Side-chain replacements in a minibinder for a rhodanese domain-containing protein

The target was a rhodanese domain-containing protein from Planctomycetota.

Target sequence: MKRMQKVTRIVGLCLVATIGLTGCAAQDGPPITEVKSAAALQEQMAAGVMVIHALDAEHYAKGHVPGAINIDYEKMTPEMLPAEKNKPMVFYCAGGMCPVGRMAANKARSWGYTNVSVYEGGIKDWRAAGMNVEYGSEPRP

Starting binder sequence: DDDDEDTLKRILEAFMEALERNDPRRAERLFRLFSKFFDRRYGNDRNSDDDDDDDDDFLDFFDYLQKRFRRALAAA

All structures and binding effects described here were computed, and none was measured.

Step 1. With p.Phe61Val in place, the binder was predicted to bind far worse than the starting design, which remained the running best. Phe61, in the binder's third helix, had rested against target Cys98, Pro99 and Val100. The variant could not be placed reliably, suggesting that valine was too short to cover this nonpolar patch.

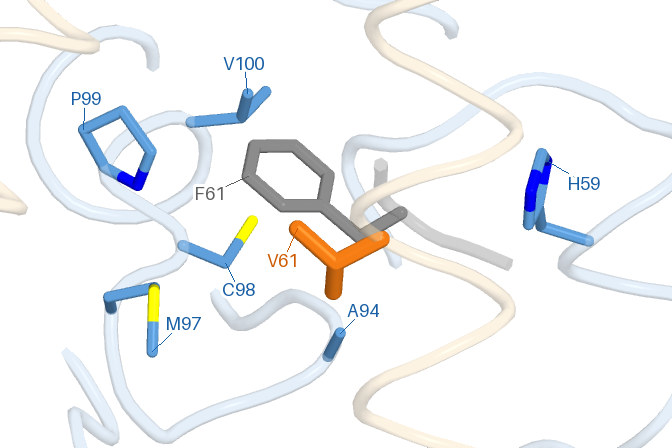
The p.Phe61Val site, with the old side chain in gray, the new in orange, and target residues including Cys98, Pro99 and Val100 in blue. In every panel, a dashed line is a polar contact in that particular model; a bond that most other predictions lack is treated as absent in the text.

Step 2. In mutant p.Tyr64Glu, predicted binding was roughly preserved, and the running best stood. Tyr64, in binder helix 3, had touched target Asp56 and hydrogen-bonded to target Glu74, whereas glutamate made no lasting contact. The contacts did not explain why this loss was tolerated.

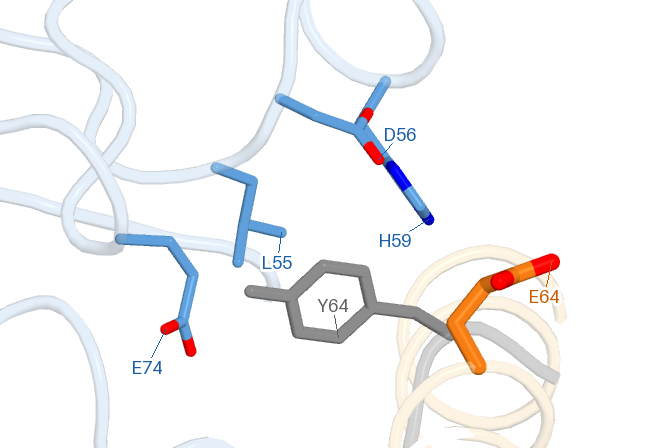
The p.Tyr64Glu site with target Leu55, Asp56, His59 and Glu74.

Step 3. When p.Tyr64Leu was made, the binder was expected to bind worse, and tyrosine was retained. No dependable pose emerged. Since glutamate had been tolerated, a purely nonpolar side chain may have been a poor neighbor for the target's acidic Asp56 and Glu74.

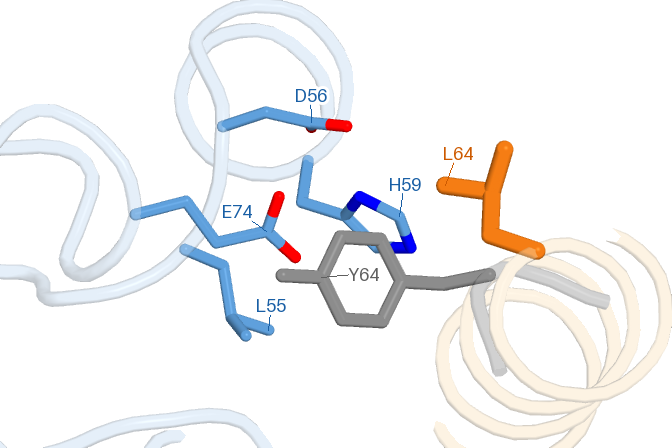
The p.Tyr64Leu site with target Leu55, Asp56, His59 and Glu74.

Step 4. Set against the running best, p.Leu12Gly/p.Glu13Met showed superior predicted binding and took its place. In binder helix 1, glycine gave up leucine's contact with target Pro99, while methionine lay against target Pro99 and Met103, as glutamate had. The binder shifted: its Asp57 met target Ala94 and Gly95, its Asp54 backbone hydrogen-bonded to target Lys124, and its Lys9 lost a salt bridge to target Glu120. Methionine may have suited the nonpolar surface, and glycine may have allowed the shift, but neither was tested alone.

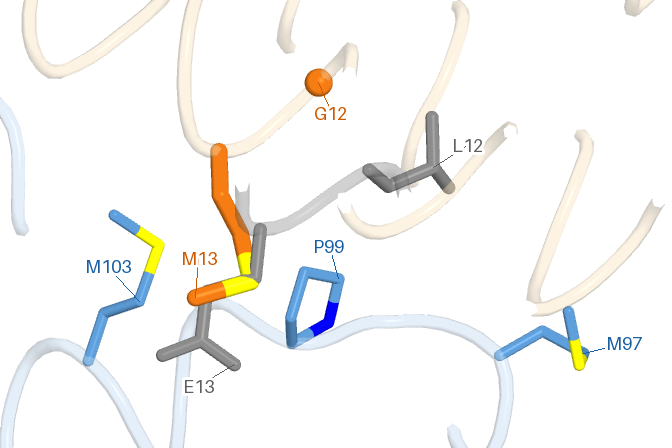
The p.Leu12Gly/p.Glu13Met sites with target Met97, Pro99 and Met103.

Step 5. The replacement p.Met16Leu was predicted to favor complex formation and was carried forward. In binder helix 1, leucine kept methionine's contacts with target Tyr73 and Met103 but no longer reached target Val100. Elsewhere, binder Asp63 ceased to lie near the like-charged target Glu58. Reduced repulsion, or a less flexible nonpolar side chain, might account for the gain.

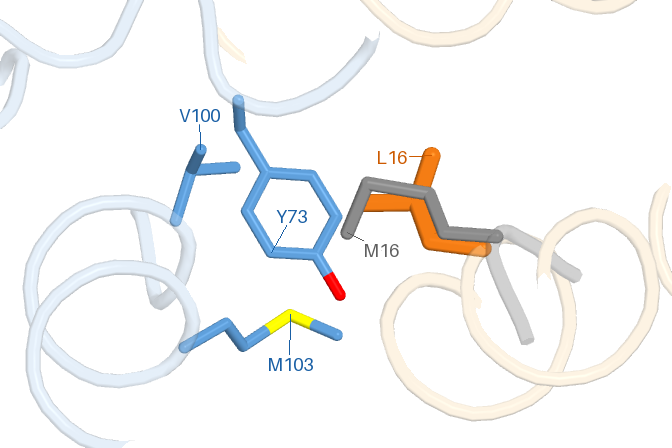
The p.Met16Leu site with target Tyr73, Val100 and Met103.

Step 6. The p.Asp60Glu/p.Arg68Gln variant was modelled as binding about as strongly as the running best and was not adopted. In binder helix 3, position 60 still touched target His59 and Ala94, while Gln68 met target Glu74 without arginine's salt bridge. Binder Arg71 also lost its bridge to that glutamate, suggesting that these charge pairs were dispensable.

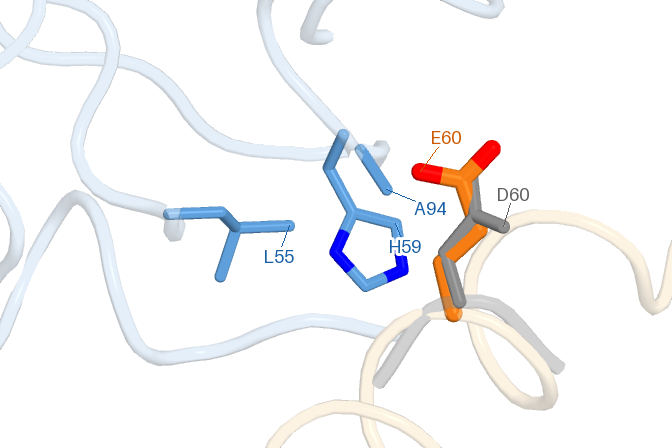
The p.Asp60Glu site with target Leu55, His59 and Ala94.

Step 7. With p.Tyr64Phe in place, the binder was predicted to bind worse, so tyrosine stayed. The ring still lay against target Leu55, Asp56 and Val100, but the hydrogen bonds that tyrosine by now made to target Asp72 and the Glu74 backbone disappeared. Because phenylalanine lacks only the hydroxyl, the comparison suggested that a ring here needed its polar tip.

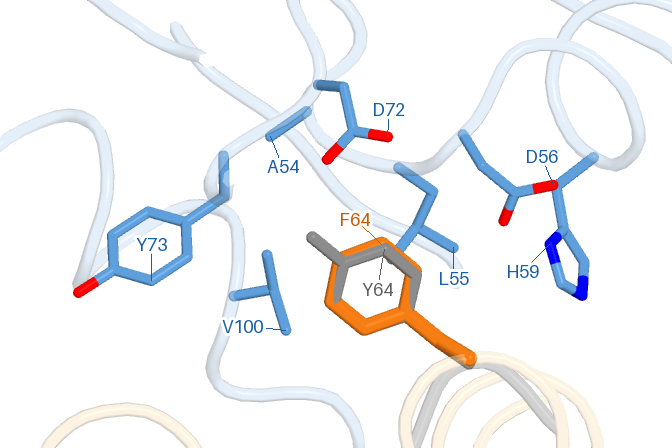
The p.Tyr64Phe site with target residues including Leu55, Asp56, Asp72 and Val100.

Step 8. In mutant p.Glu17Thr/p.Lys67Ala, computed binding was essentially preserved, and the running best was unchanged. Position 17, in binder helix 1, only grazed target Met103 with either side chain. In helix 3, alanine removed the salt bridges from binder Lys67 to target Asp56 and Glu58. Such pairs may yield little net benefit, since forming them displaces water from both charges.

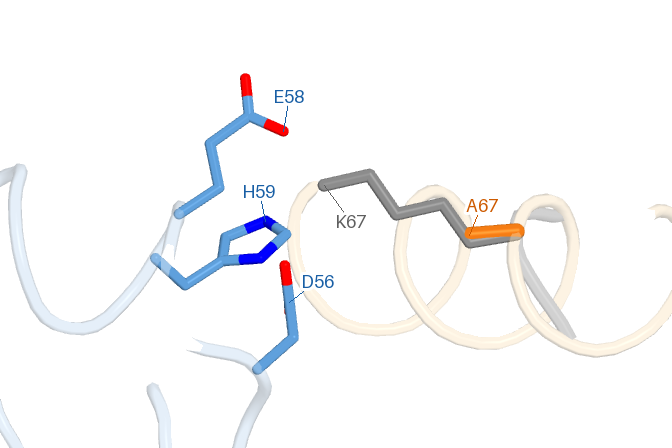
The p.Lys67Ala site with target Asp56, Glu58 and His59.

Step 9. When p.Leu8Met/p.Arg68Met was made, the binder was expected to bind better and became the running best. Position 8, in binder helix 1, had no persistent target contact before or after. Binder Met68 stayed against target Glu74 without the former salt bridge, while binder Arg71 gained a bridge to target Asp72, although it also neared target Lys75. This rearrangement may have helped, but the two replacements were not separated.

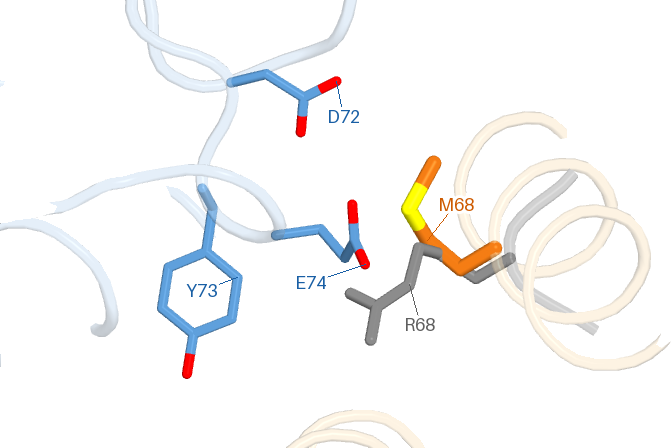
The p.Arg68Met site with target Asp72, Tyr73 and Glu74.

Step 10. The pair p.Asp53Gln/p.Lys67Tyr was predicted to disfavor complex formation strongly and was discarded. Asp53, in a binder loop, had only brushed target Lys124, while binder Lys67 had paired with target Asp56 and Glu58. The variant found no reliable placement. Because Ala67 had been tolerated, tyrosine's bulk or the lost loop charge seemed a likelier cause than the missing salt bridges.

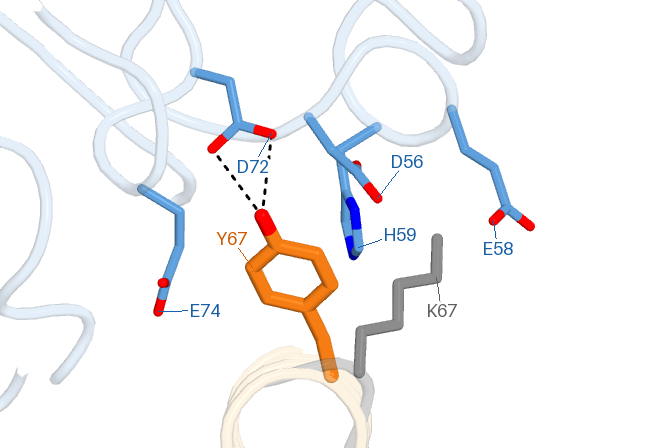
The p.Lys67Tyr site with target residues including Asp56, Glu58 and His59.

Step 11. The p.Phe58Ile variant was modelled as binding more strongly and became the running best. At this position in binder helix 3, both side chains leaned on target Met97. The smaller, branched isoleucine may have fitted more comfortably, although the unchanged contacts offered no explanation.

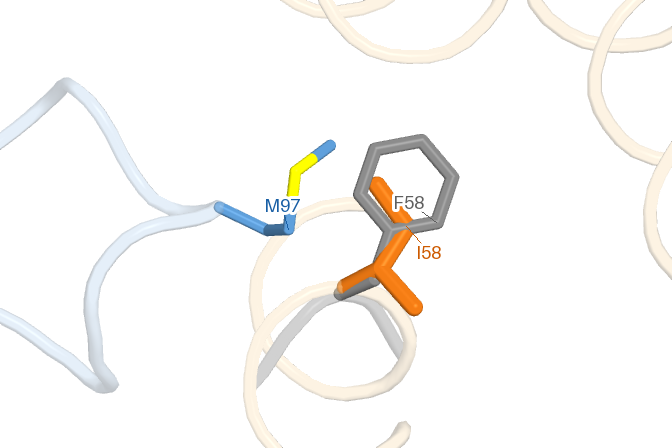
The p.Phe58Ile site with target Met97.

Step 12. With p.Lys9His/p.Arg46Glu in place, the binder was predicted to bind far worse, and neither replacement was kept. Lys9, in binder helix 1, had lain along target Met97 and hydrogen-bonded to the backbone of target Gly96. Arg46, in a binder loop, had made no lasting target contact. No trustworthy pose emerged, perhaps because histidine lacked lysine's reach, though the charge reversal could also have mattered.

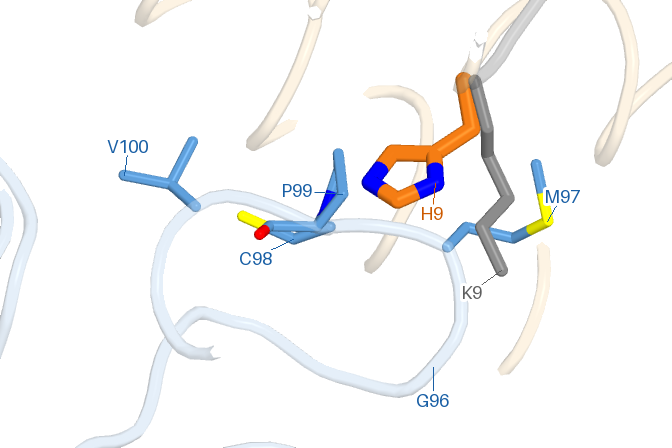
The p.Lys9His site near target Gly96 and Met97, with the variant laid onto the earlier design's pose.

Step 13. In mutant p.Lys9His/p.Phe69His, predicted binding was greatly diminished, and the running best stood. Binder His9 touched target Met97 but made no hydrogen bond to target Gly96. The pose shifted, separating binder Leu16 from target Tyr73 and binder Glu20 from target Lys107. Position 69, in binder helix 3, had no stable target contact in either form, but an effect on the binder's fold remained possible.

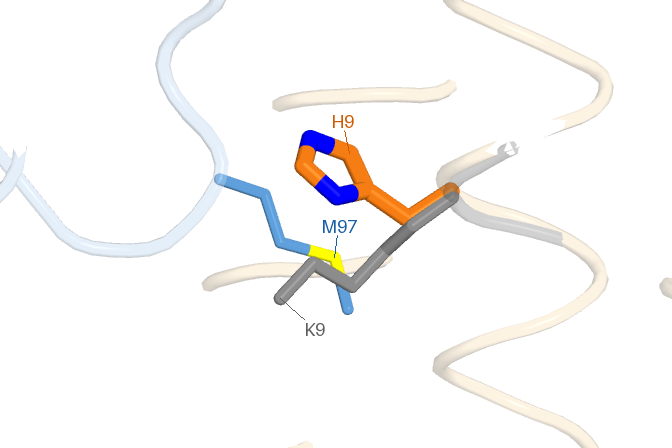
The p.Lys9His site with target Met97, the old binder laid onto the new pose.

Step 14. When p.Glu20Asp/p.Asp60Glu was made, the binder was expected to bind about equally well, and the pair was not adopted. In binder helix 1, Asp20 kept the hydrogen bond to target Tyr73 and the salt bridge to target Lys107. Binder position 60 still met target His59 and Ala94. Both sites apparently accepted either acid.

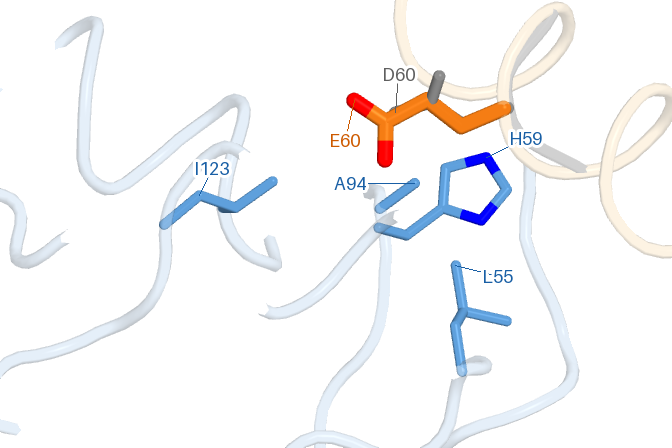
The p.Asp60Glu site with target Leu55, His59, Ala94 and Ile123.

Step 15. Set against the running best, p.Lys9His/p.Glu17Thr showed far inferior predicted binding and was dropped. Binder position 17 still grazed target Met103, and binder His9 touched target Met97 without bonding to Gly96. The binder again shifted, drawing its Asp57 away from target Ala94 and Gly95. Since Thr17 had been tolerated in step 8, histidine was the likelier cause.

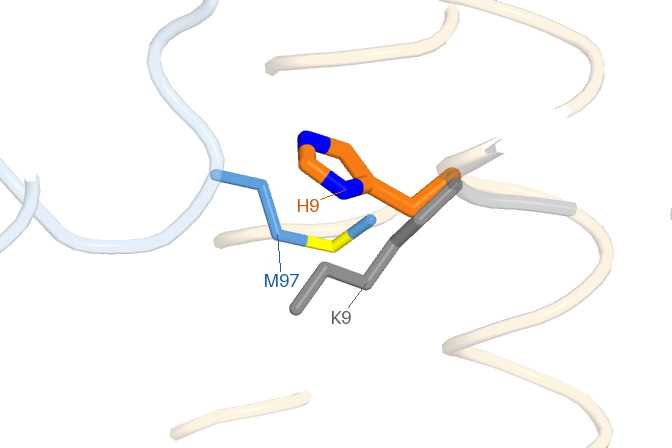
The p.Lys9His site beside target Met97, with the old binder superposed on the new pose.

Step 16. The p.Glu20Asp variant was modelled as binding about as strongly, and glutamate was retained. Aspartate again preserved the bonds to target Tyr73 and Lys107, suggesting that a shorter side chain could still deliver the carboxylate to both.

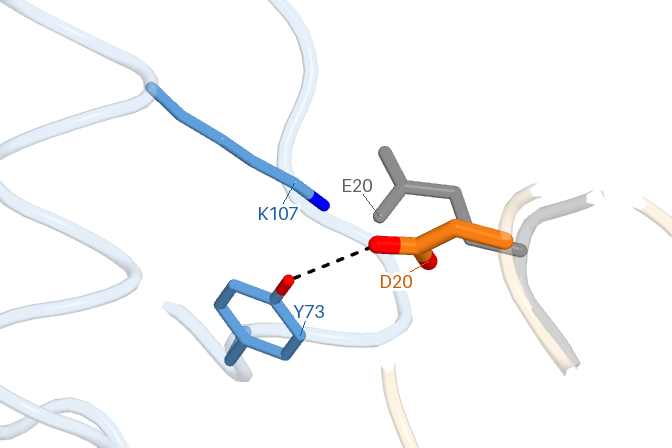
The p.Glu20Asp site with target Tyr73 and Lys107.

Step 17. The pair p.Lys9His/p.Ile58Ala was predicted to disfavor complex formation strongly and was rejected. Binder Lys9 and Ile58 had both touched target Met97, and the variant could not be positioned with confidence. Shortening both may have uncovered that methionine and cost the bond to target Gly96, but their separate shares were unknown.

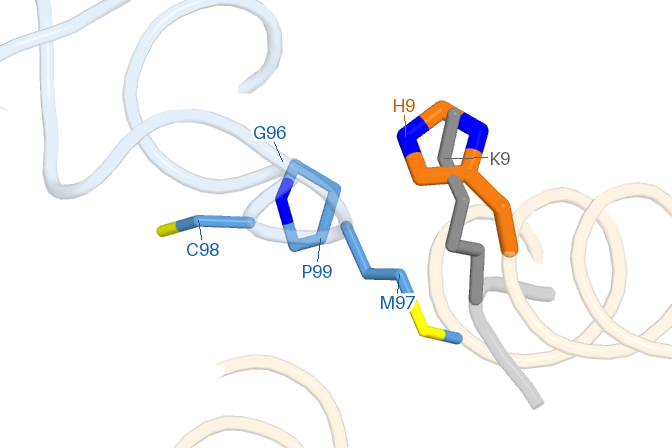
The p.Lys9His site with target Gly96, Met97, Cys98 and Pro99.

The overall best design, reached in step 11, carried p.Leu8Met/p.Leu12Gly/p.Glu13Met/p.Met16Leu/p.Phe58Ile/p.Arg68Met. It was predicted to bind far better than the starting design, with a confidently modelled interface.

Final binder sequence: DDDDEDTMKRIGMAFLEALERNDPRRAERLFRLFSKFFDRRYGNDRNSDDDDDDDDDILDFFDYLQKMFRRALAAA

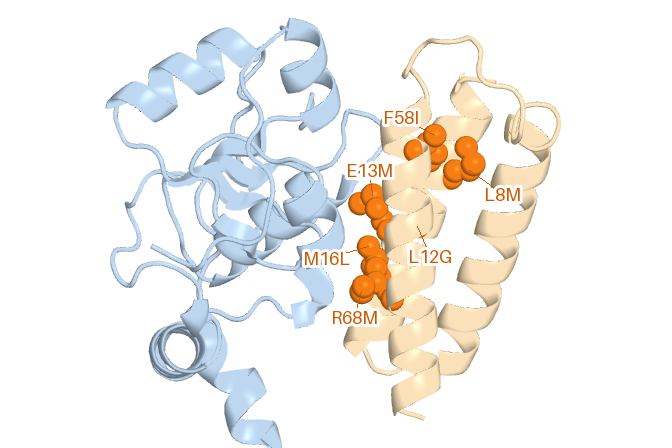
The whole final complex, with the target pale blue, the binder pale orange and side chains that differ from the start as orange spheres.

The predictions favored a binder that covered the target's Met97, Cys98, Pro99, Val100 and Met103 with nonpolar side chains. Single replacements supported binder Phe61, Leu16 and Ile58, whereas Gly12 with Met13, and Met8 with Met68, were favored only as pairs.

Around this patch, the favored polar groups were binder Tyr64, bonded to target Asp72 and the Glu74 backbone, and binder Lys9, reaching the backbone of target Gly96. Either acid served at binder position 20, facing target Tyr73 and Lys107, and at position 60. Binder Asp57 engaged the target's Gly96 and Met97 backbone and Lys124, but was never varied. Salt bridges from binder positions 67 and 68 appeared dispensable.

The predictions argued against shrinking binder Phe61 to valine, putting leucine or phenylalanine at position 64, and combining Gln53 with Tyr67. Histidine at position 9 was never tested alone, but every variant carrying it was predicted to bind far worse.